# Walking the Interface of a Minibinder for a COQ10 START Domain

The target is the coenzyme Q-binding protein COQ10 START domain-containing protein.

Target sequence: MKRYFEHHVPHLPDRMFALVADLEAYPRFIPNCKAMSVRGENGSPNVRYAKMTLSFGPVTQAYTSKVTLDPAARTISAKATDGPFAYLDSVWSFEPEGMGTRIRFEIDFKISNPLIAAVAEPAFAAKQQEILDAFVEEADRRYGD

Starting binder sequence: DLILLIIERGGKVTIFEFENVDEIVEKAKEIYEEIKKGGPKVAIRSESEKDKEEMALALLFLVNRLEKEANQ

Modelled complex:
């Protein structure tokens, strides 16, 4: 299942890149995110392994993504390495637009269990809009006037 | 409000009822047993779209966790 989101923010592209790259801050503002544990990769300073802990009701589960930061392109890509996904691939990009940024977020995912996928894929896709909204609100809090 | 988890297999229907998403843990083993038998259709009904979405995601991660525990 593919979803694409875009939104204009009145904040500089490098600031938006830095916000989304601030993985360890996510539990403070990302919906349902309870913890984040981040490890680097030797010899690859732009690669992170991010273990995100999520809660939905009483159910708490973590999954790990390989995150690649590209400051020159101003992109942040992630690929899930475990969890309930056959695949979960995402790309953030931050392009100059006027005095601010056109943020773009693309996600492509598939739930491994086909019996659950019919109910879970629409719900997971809807959650992605909430996550985008949370980043916009946090950007306004950090950088806004 | 009422949340229904509906599992249908071969014309037989099993319904789990919840007043909120938190109650899923009380029925976790029964839900997992129904799902792991294979071949069911799963549906969630609620008047609250937020509760329906949260229950769907709770179910996803619950089943994934129980599958991993069963395979250890």
């Amino acid at each position: 299942m593919k979803r694409y989101f875009e939104h204009h923010v009145p904040h500089l592209p490098d600031r938006m890149f830095a916000l989304v790259a601030d993985l360890e801050a996510y539990p403070r503002f990302i919906p349902n995110c309870k913890a984040m544990s981040v490890r680097g990769e030797n010899g690859s300073p732009n690669v992170r392994y991010a273990k995100m802990t999520l809660s939905f009701g009483p159910v708490t589960q973590a999954y790990t993504s390989k995150v690649t930061l590209d400051p020159a392109a101003r992109t942040i890509s992630a690929k899930a390495t475990d969890g309930p996904f056959a695949y979960l691939d995402s790309v953030w990009s931050f392009e100059p637009e006027g005095m601010g940024t056109r943020i773009r977020f693309e996600i492509d995912f598939k739930i491994s269990n086909p019996l659950i996928a019919a109910v879970a894929e629409p719900a997971f896709a809807a959650k992605q809009q909430e996550i985008l909204d949370a980043f916009v609100e946090e950007a306004d809090r950090r950088y806004g006037d | 409000d009422l949340i229904l988890l509906i599992i249908e297999r071969g014309g037989k229907v099993t319904i789990f009822e919840f007043e909120n998403v938190d109650e899923i843990v009380e029925k976790a083993k029964e839900i997992y047993e129904e799902i792991k038998k294979g071949g069911p259709k799963v549906a969630i009904r609620s008047e609250s779209e937020k509760d329906k979405e949260e229950m769907a995601l709770a179910l996803l991660f619950l089943v994934n966790r129980l599958e991993k525990e069963a395979n250890q």

Every structure and every outcome below is computed: a structure prediction model's own interface score stands in for the effect of each sequence change, and nothing here has been measured.

## Helix 2 and strand 3 of the binder

Now, when it comes to L57F together with R65K, predicted binding to the target gets worse. Both residues sit on the binder's helix 2. Leu57 rests against the target's Phe56, Ala123, Phe124 and Lys127, and Phe57 reaches the same four. Arg65 grazes the target's Thr60 and Gln61, while Lys65 grazes only Gln61. Binder Glu53 gains a salt bridge with the target's Lys127, but Ala56 loses Val119. Perhaps the bulkier ring fits this pocket less easily, though the pair can't be separated. The working design keeps Leu57 and Arg65.

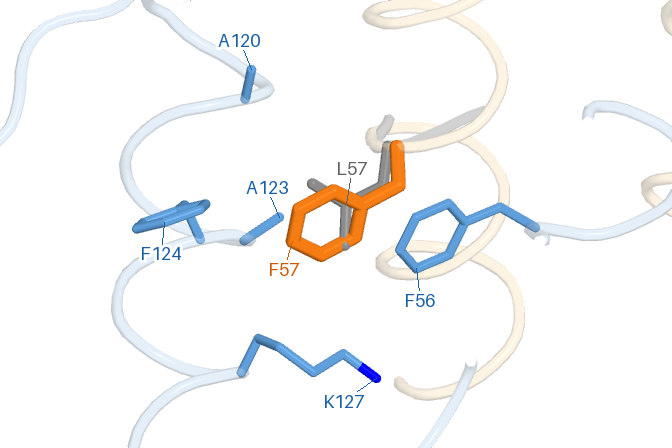
L57F in close-up, with the old side chain in gray, the new one in orange and the target's Phe56, Ala120, Ala123, Phe124 and Lys127 in blue. Each close-up shows one of several predicted models, with close polar atoms joined by dashes; the description keeps to bonds found in a majority of the models.

Mutant I44R: predicted affinity goes down. Ile44 lies on the binder's strand 3, against the target's Val119. Arg44 has no lasting contact with the target, and the whole binder shifts in the model. Leu5, Lys29 and Tyr32 pick up new contacts, while Val21, Ile24 and Val25 of helix 1 let go of the target's Gly57 and Pro58. A likely reason is that a long, charged side chain is a poor partner for greasy Val119. Ile44 stays.

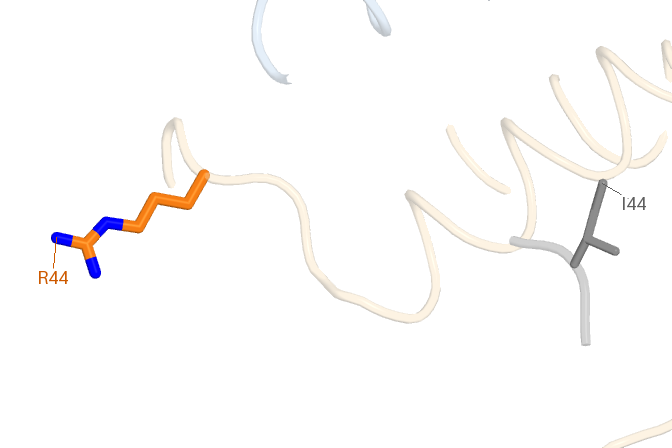
I44R in close-up, with the old binder laid onto the new pose and no target residue close enough to be drawn.

Benchmarked against the working design, the A56V variant is predicted to rank lower for binding. Ala56, on helix 2, touches the target's Val119. Val56 touches Val119 and also Ala120 and Ala123, so the swap itself adds contact. Around it, however, binder Ile44 loses Val119 and Glu53 loses Ala123, even as Glu53 gains a salt bridge with the target's Lys127 and Ile35 reaches Leu115. The extra bulk may be crowding its neighbors. Ala56 stays.

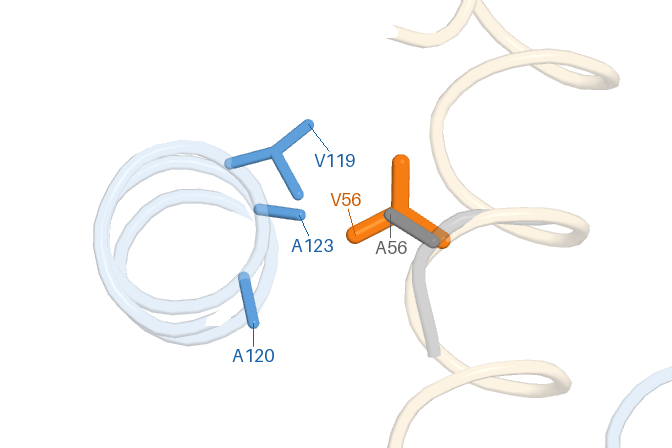
A56V in close-up, with the target's Val119, Ala120 and Ala123.

Now, when it comes to A43P with E53Q, predicted binding to the target gets far worse. Ala43, on strand 3, only brushes the target's Val119. Glu53, on helix 2, rests on Ala123 with the like-charged Glu130 nearby. The model can't place this double mutant with any confidence, so there are no new contacts to read. Proline is a known strand breaker, which makes A43P a plausible culprit, but nothing here isolates it from E53Q. Neither swap is carried forward.

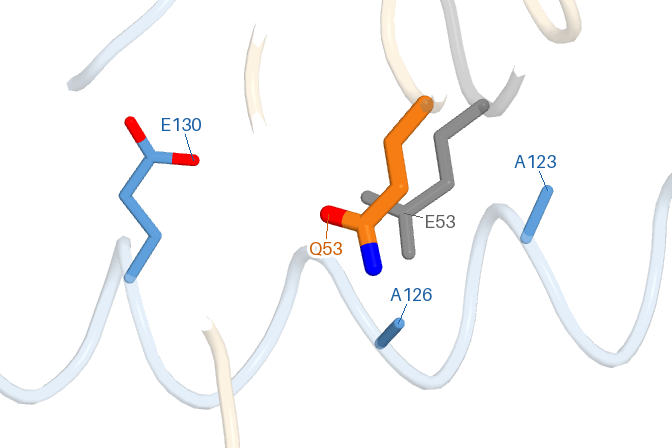
E53Q in close-up, with the target's Ala123, Ala126 and Glu130.

## Helix 2 against Phe56, Val59 and Ile111

Mutant V21L plus A58I: predicted affinity goes down. Val21, on helix 1, sits against the target's Gly57, and Leu21 manages only light touches on Gly57 and Pro58. Ala58, on helix 2, lies against Phe56 and Val59, and Ile58 keeps both. Nearby, binder Ile44 loses Val119, Glu53 loses Ala123 and Glu54 loses Phe56. Larger side chains may be wedging the surfaces slightly apart, but which swap matters more is unknown. Val21 and Ala58 stay.

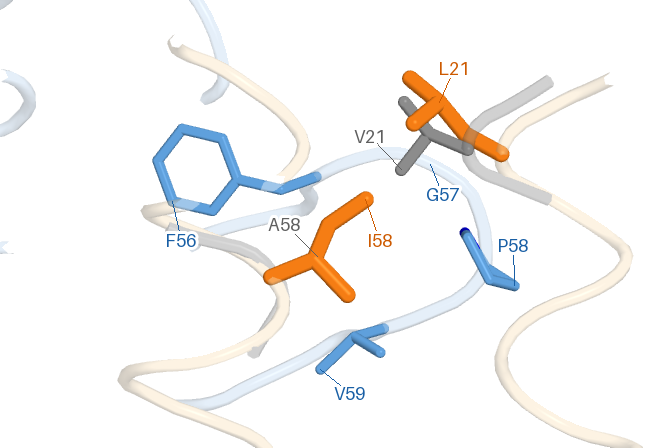
V21L and A58I in close-up, with the target's Phe56, Gly57, Pro58 and Val59.

Benchmarked against the working design, the L60I variant is predicted to rank lower for binding. Leu60 sits mid-helix 2, against the target's Pro84, Ile111, Ile116 and Ala120. Ile60 keeps three of these and loses Ile116. Leucine and isoleucine are equally greasy and equal in size, so the difference presumably lies in shape: the branch moves, and one neighbor drops out of reach. Leu60 stays.

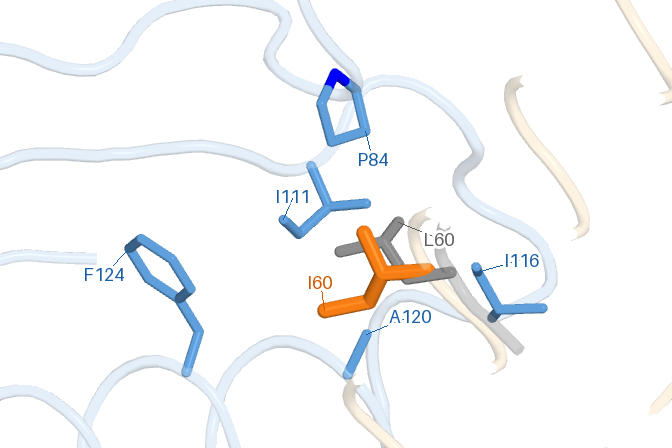
L60I in close-up, with the target's Pro84, Ile111, Ile116, Ala120 and Phe124.

Now, when it comes to A58G, predicted binding to the target gets worse. This is position 58 again, now made smaller. Where Ala58 rests firmly on the target's Phe56 and Val59, Gly58 makes only faint contact with either, and binder Glu54 loses Phe56 as well. The simplest inference is that glycine, with no side chain, gives up the methyl group that filled this spot. Glycine also tends to loosen helices. Ala58 stays.

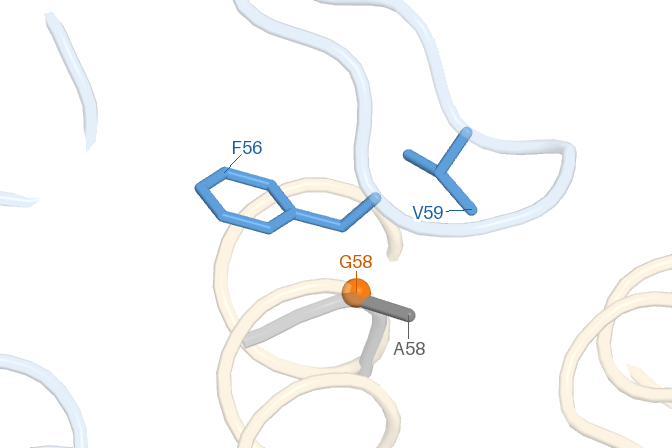
A58G in close-up, with the target's Phe56 and Val59.

Mutant G39A plus L62F: predicted affinity goes down. Gly39, in the loop before strand 3, just grazes the target's Leu115, and Ala39 does the same. Leu62, on helix 2, sits against Val59, as does Phe62. Binder Phe61 even gains the target's Tyr63, and Ile35 gains Leu115. The contacts don't explain the drop, and the two swaps can't be told apart. Gly39 and Leu62 stay.

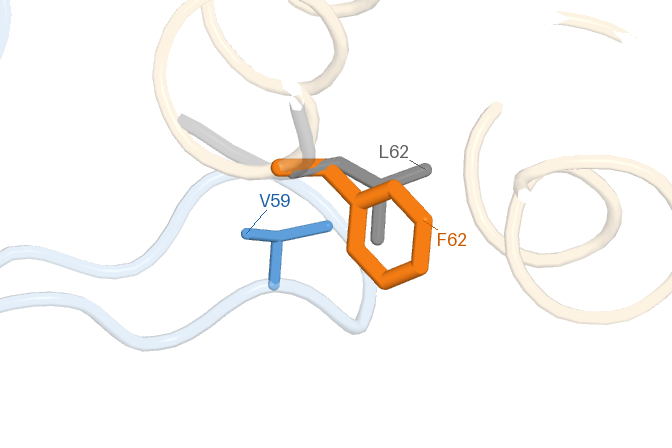
L62F in close-up, with the target's Val59.

Benchmarked against the working design, the A58W, F61W variant is predicted to rank far lower for binding. On helix 2, Ala58 touches the target's Phe56 and Val59, whereas Trp58 touches Pro58 and Val59. Phe61 sits against Leu54, Phe56, Gln61 and Pro84, and Trp61 keeps all four while adding Tyr63 and Phe85. The cost appears elsewhere: binder Val21 and Ile24 on helix 1 lose Gly57 and Pro58, and Glu54 loses Phe56. Two large rings probably push helix 1 off its footing, though their shares can't be divided. Ala58 and Phe61 stay.

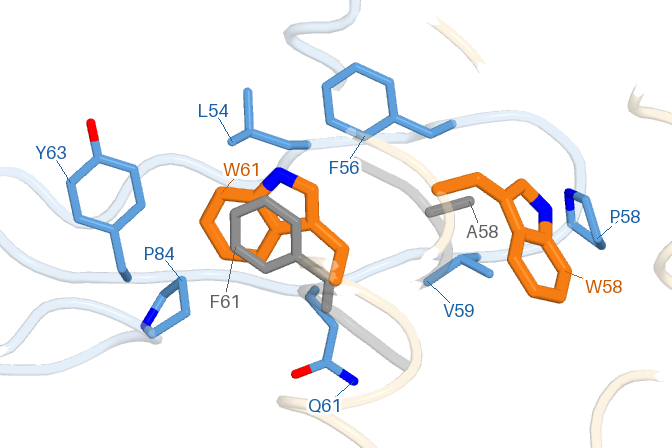
A58W and F61W in close-up, with the target's Leu54, Phe56, Pro58, Val59, Gln61, Tyr63 and Pro84.

## Helix 1 beside Pro58

Now, when it comes to V25A, predicted binding to the target stays about where it was. Val25, on helix 1, rests against the target's Pro58, and so does the smaller Ala25. With that contact kept, the lost bulk seems to matter little here. The swap isn't carried forward, so Val25 stays.

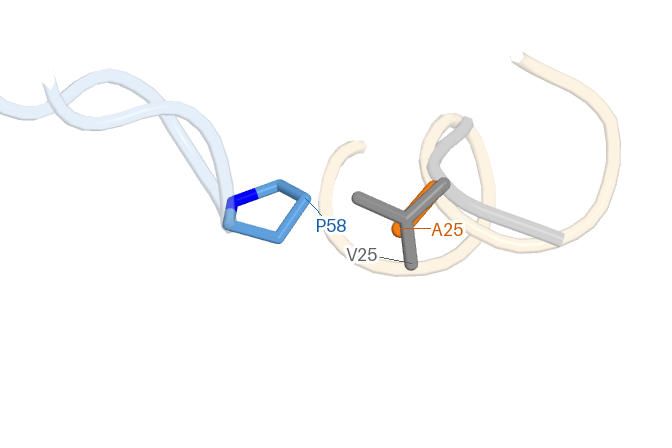
V25A in close-up, with the target's Pro58.

Mutant E23Q plus K29E: predicted affinity is flat. Both positions are on helix 1, and neither makes lasting contact with the target before or after. One swap removes a negative charge and the other reverses a positive one, yet the score hardly responds, as might be expected of side chains that don't meet the target. Glu23 and Lys29 stay.

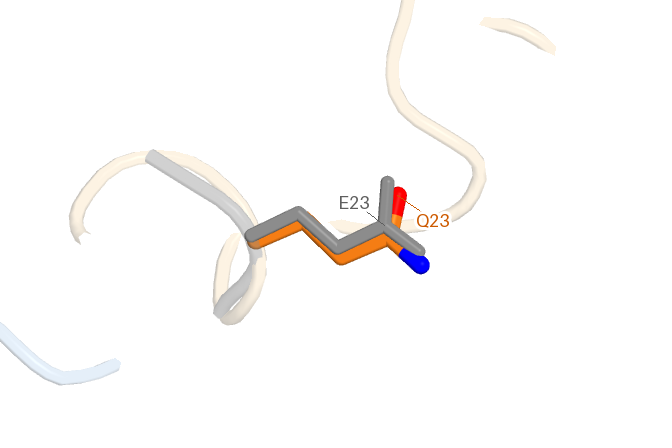
E23Q in close-up, with no target residue close enough to be drawn.

## The loop at Leu115 and the helices around it

Benchmarked against the working design, the G39N, P40V variant is predicted to rank higher for binding. Both residues lie in the loop that leads into strand 3. Gly39 brushes the target's Leu115 and Asn39 still does; Pro40 sits against Leu115 and so does Val40. The contacts are unchanged, so they don't explain the gain. One guess is that the new residues suit the loop's own shape better, but neither swap can be credited alone. Asn39 and Val40 join the working design.

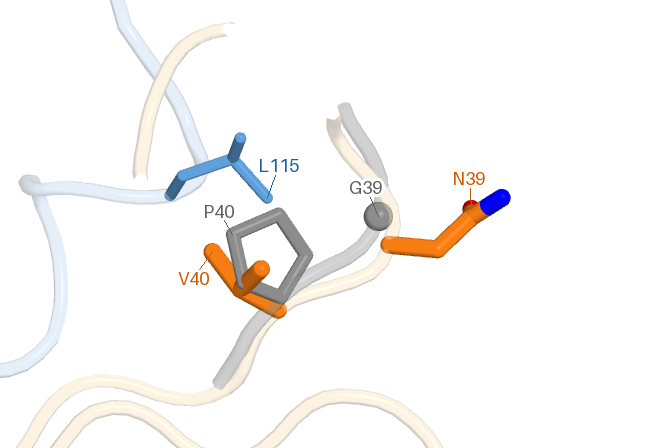
G39N and P40V in close-up, with the target's Leu115.

Now, when it comes to D22S with L62I, predicted binding to the target stays about where it was. Asp22, on helix 1, touches the target's Pro58, and Ser22 does too. Leu62, on helix 2, touches Val59, and so does Ile62. Other contacts trade places: binder Val21 loses Gly57, Ile24 loses Pro58 and Glu54 loses its hydrogen bond to the backbone of Gly57, while Phe61 gains Leu54 and Asn64 gains a hydrogen bond to Gln61. Gains and losses may roughly cancel. Asp22 and Leu62 stay.

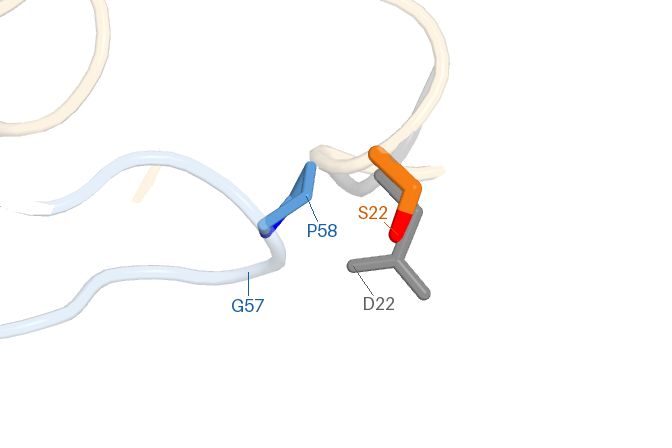
D22S in close-up, with the target's Gly57 and Pro58.

Mutant V13P plus E54D: predicted affinity goes up. Val13, on strand 2, has no lasting contact with the target, and neither does Pro13. Glu54, on helix 2, rests on the target's Phe56, and its side chain hydrogen-bonds to the backbone of Gly57. Asp54 gives these up and forms a salt bridge with Lys127. Binder Phe61 also gains Leu54, and Arg65 gains a hydrogen bond to the backbone of Thr60. Pairing opposite charges at Lys127 may help, but V13P came along too, so the credit stays open. Pro13 and Asp54 join the working design.

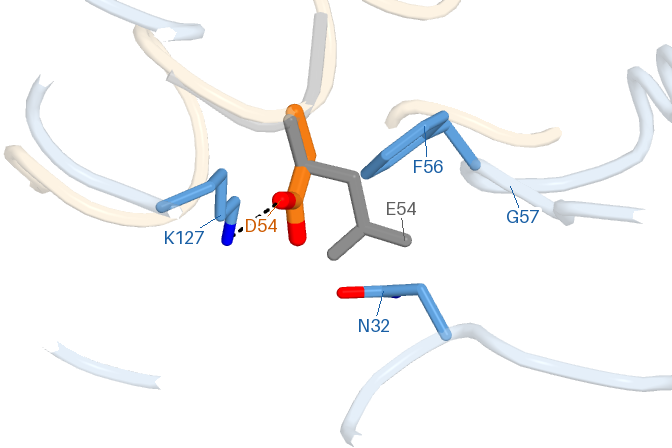
E54D in close-up, with the target's Asn32, Phe56, Gly57 and Lys127.

Benchmarked against the working design, the A28Q variant is predicted to rank higher for binding. Position 28 is on helix 1, and neither Ala28 nor Gln28 makes lasting contact with the target. This is a single swap, so the gain belongs to it, but the contacts offer no explanation. Gln28 joins the working design.

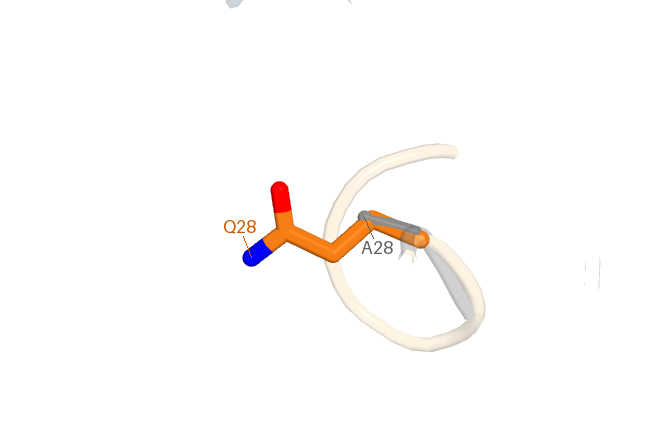
A28Q in close-up, with no target residue close enough to be drawn.

## Pro58, Lys127 and Val119

Now, when it comes to D22N with K50R, predicted binding to the target stays about where it was. On helix 1, Asn22 touches the target's Pro58 just as Asp22 does. On helix 2, Lys50 sits near the like-charged Lys127; Arg50 remains near it but gains a salt bridge with Glu130. Attraction to one residue may be offset by repulsion from the other. Asp22 and Lys50 stay.

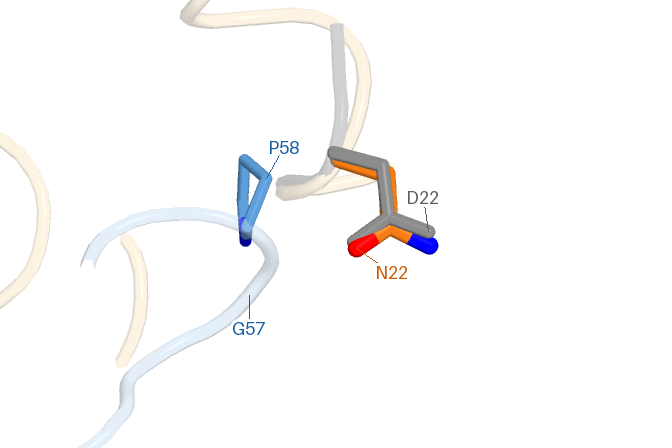
D22N in close-up, with the target's Gly57 and Pro58.

Mutant I44K plus L57I: predicted affinity goes sharply down. Ile44 on strand 3 sits against the target's Val119, and Leu57 on helix 2 against Phe56, Ala123, Phe124 and Lys127. With both changed, the model no longer settles on a trustworthy placement, so new contacts can't be read. A charged lysine facing Val119 is a reasonable suspect, given what I44R does, but the share due to L57I is unknown. Ile44 and Leu57 stay.

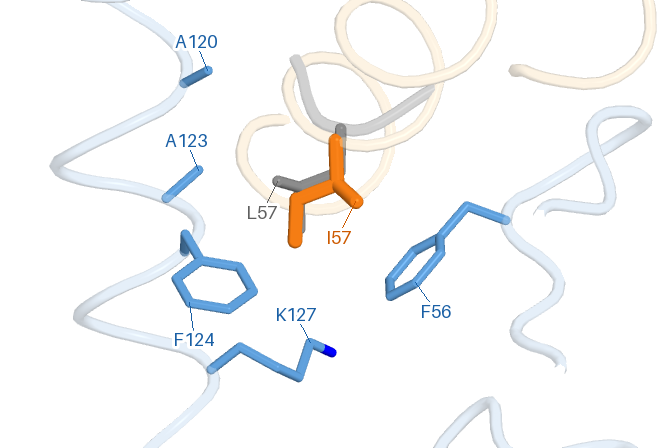
L57I in close-up, with the target's Phe56, Ala120, Ala123, Phe124 and Lys127.

Benchmarked against the working design, the D22N, A43S variant is predicted to rank about equally for binding. Asn22 again keeps the target's Pro58, and Ser43, on strand 3, brushes Val119 as lightly as Ala43 does. Both swaps are modest in size and preserve their contacts, which fits the flat result. Asp22 and Ala43 stay.

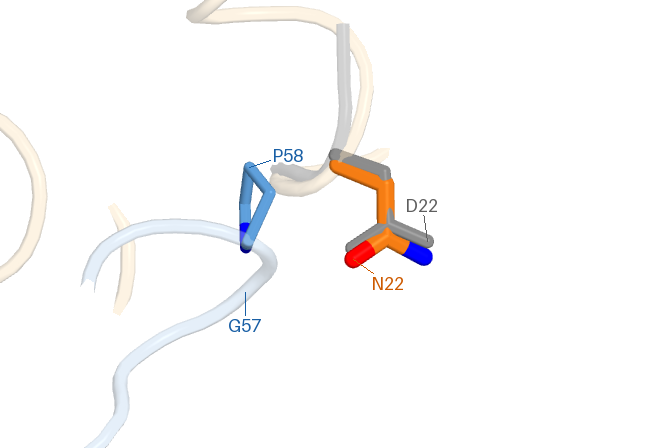
D22N in close-up, with the target's Gly57 and Pro58.

Now, when it comes to K50R alone, predicted binding to the target stays about where it was. Arg50 again gains a salt bridge with the target's Glu130 while staying close to Lys127, and binder Phe61 gains Val59. Here the swap stands by itself, and the added salt bridge still brings no visible benefit, perhaps because the like charge remains. Lys50 stays.

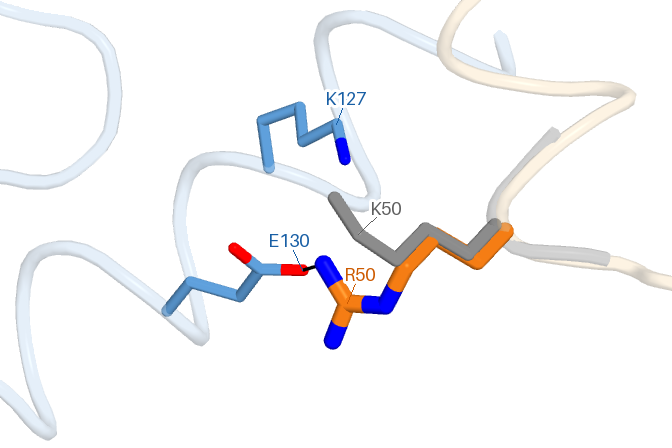
K50R in close-up, with the target's Lys127 and Glu130.

## The whole interface

The best design overall is the A28Q mutant, which also carries V13P, G39N, P40V and E54D. It is predicted to bind far better than the starting design.

Final binder sequence: DLILLIIERGGKPTIFEFENVDEIVEKQKEIYEEIKKGNVKVAIRSESEKDKEDMALALLFLVNRLEKEANQ

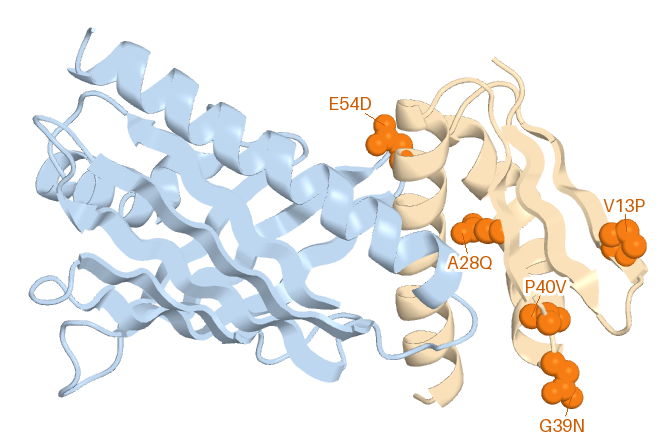
The whole final complex, with the target in pale blue, the binder in pale orange and the side chains that differ from the start shown as orange spheres.

## What this target wants from a binder

The predictions favor a greasy helix 2 laid across the target's Phe56, Val59, Ile111, Ile116 and Ala123. Leu57, Leu60 and Phe61 carry much of that contact. Leu60 should stay leucine, since even isoleucine costs something. Leu57 and Phe61 look best left alone, though their replacements were always paired with other swaps.

Between them, the helix needs small residues. Alanine is favored at 56, where valine alone does worse. It is also favored at 58, where glycine alone does worse and the larger isoleucine and tryptophan do worse in pairs. More contact is not automatically better: several mutants gain neighbors and still lose ground.

On strand 3, position 44 wants a greasy side chain against Val119. Arginine there is unfavorable by itself, and lysine is part of a pair that fares far worse. Position 43 accepts serine, while proline is suspect but not proven at fault.

Near the target's Lys127, an acidic residue at 54 is a sensible choice, with aspartate present in a mutant that improves. At 50, swapping lysine for arginine changes little. Helix 1 is more forgiving where it meets Pro58: alanine at 25 is tolerated, as are serine and asparagine at 22, in pairs.

Finally, some gains come from places where the contacts are silent. Asn39 with Val40 in the loop, and Gln28 on helix 1, are all favored without a visible reason at the interface, so residues away from the main contacts deserve attention too.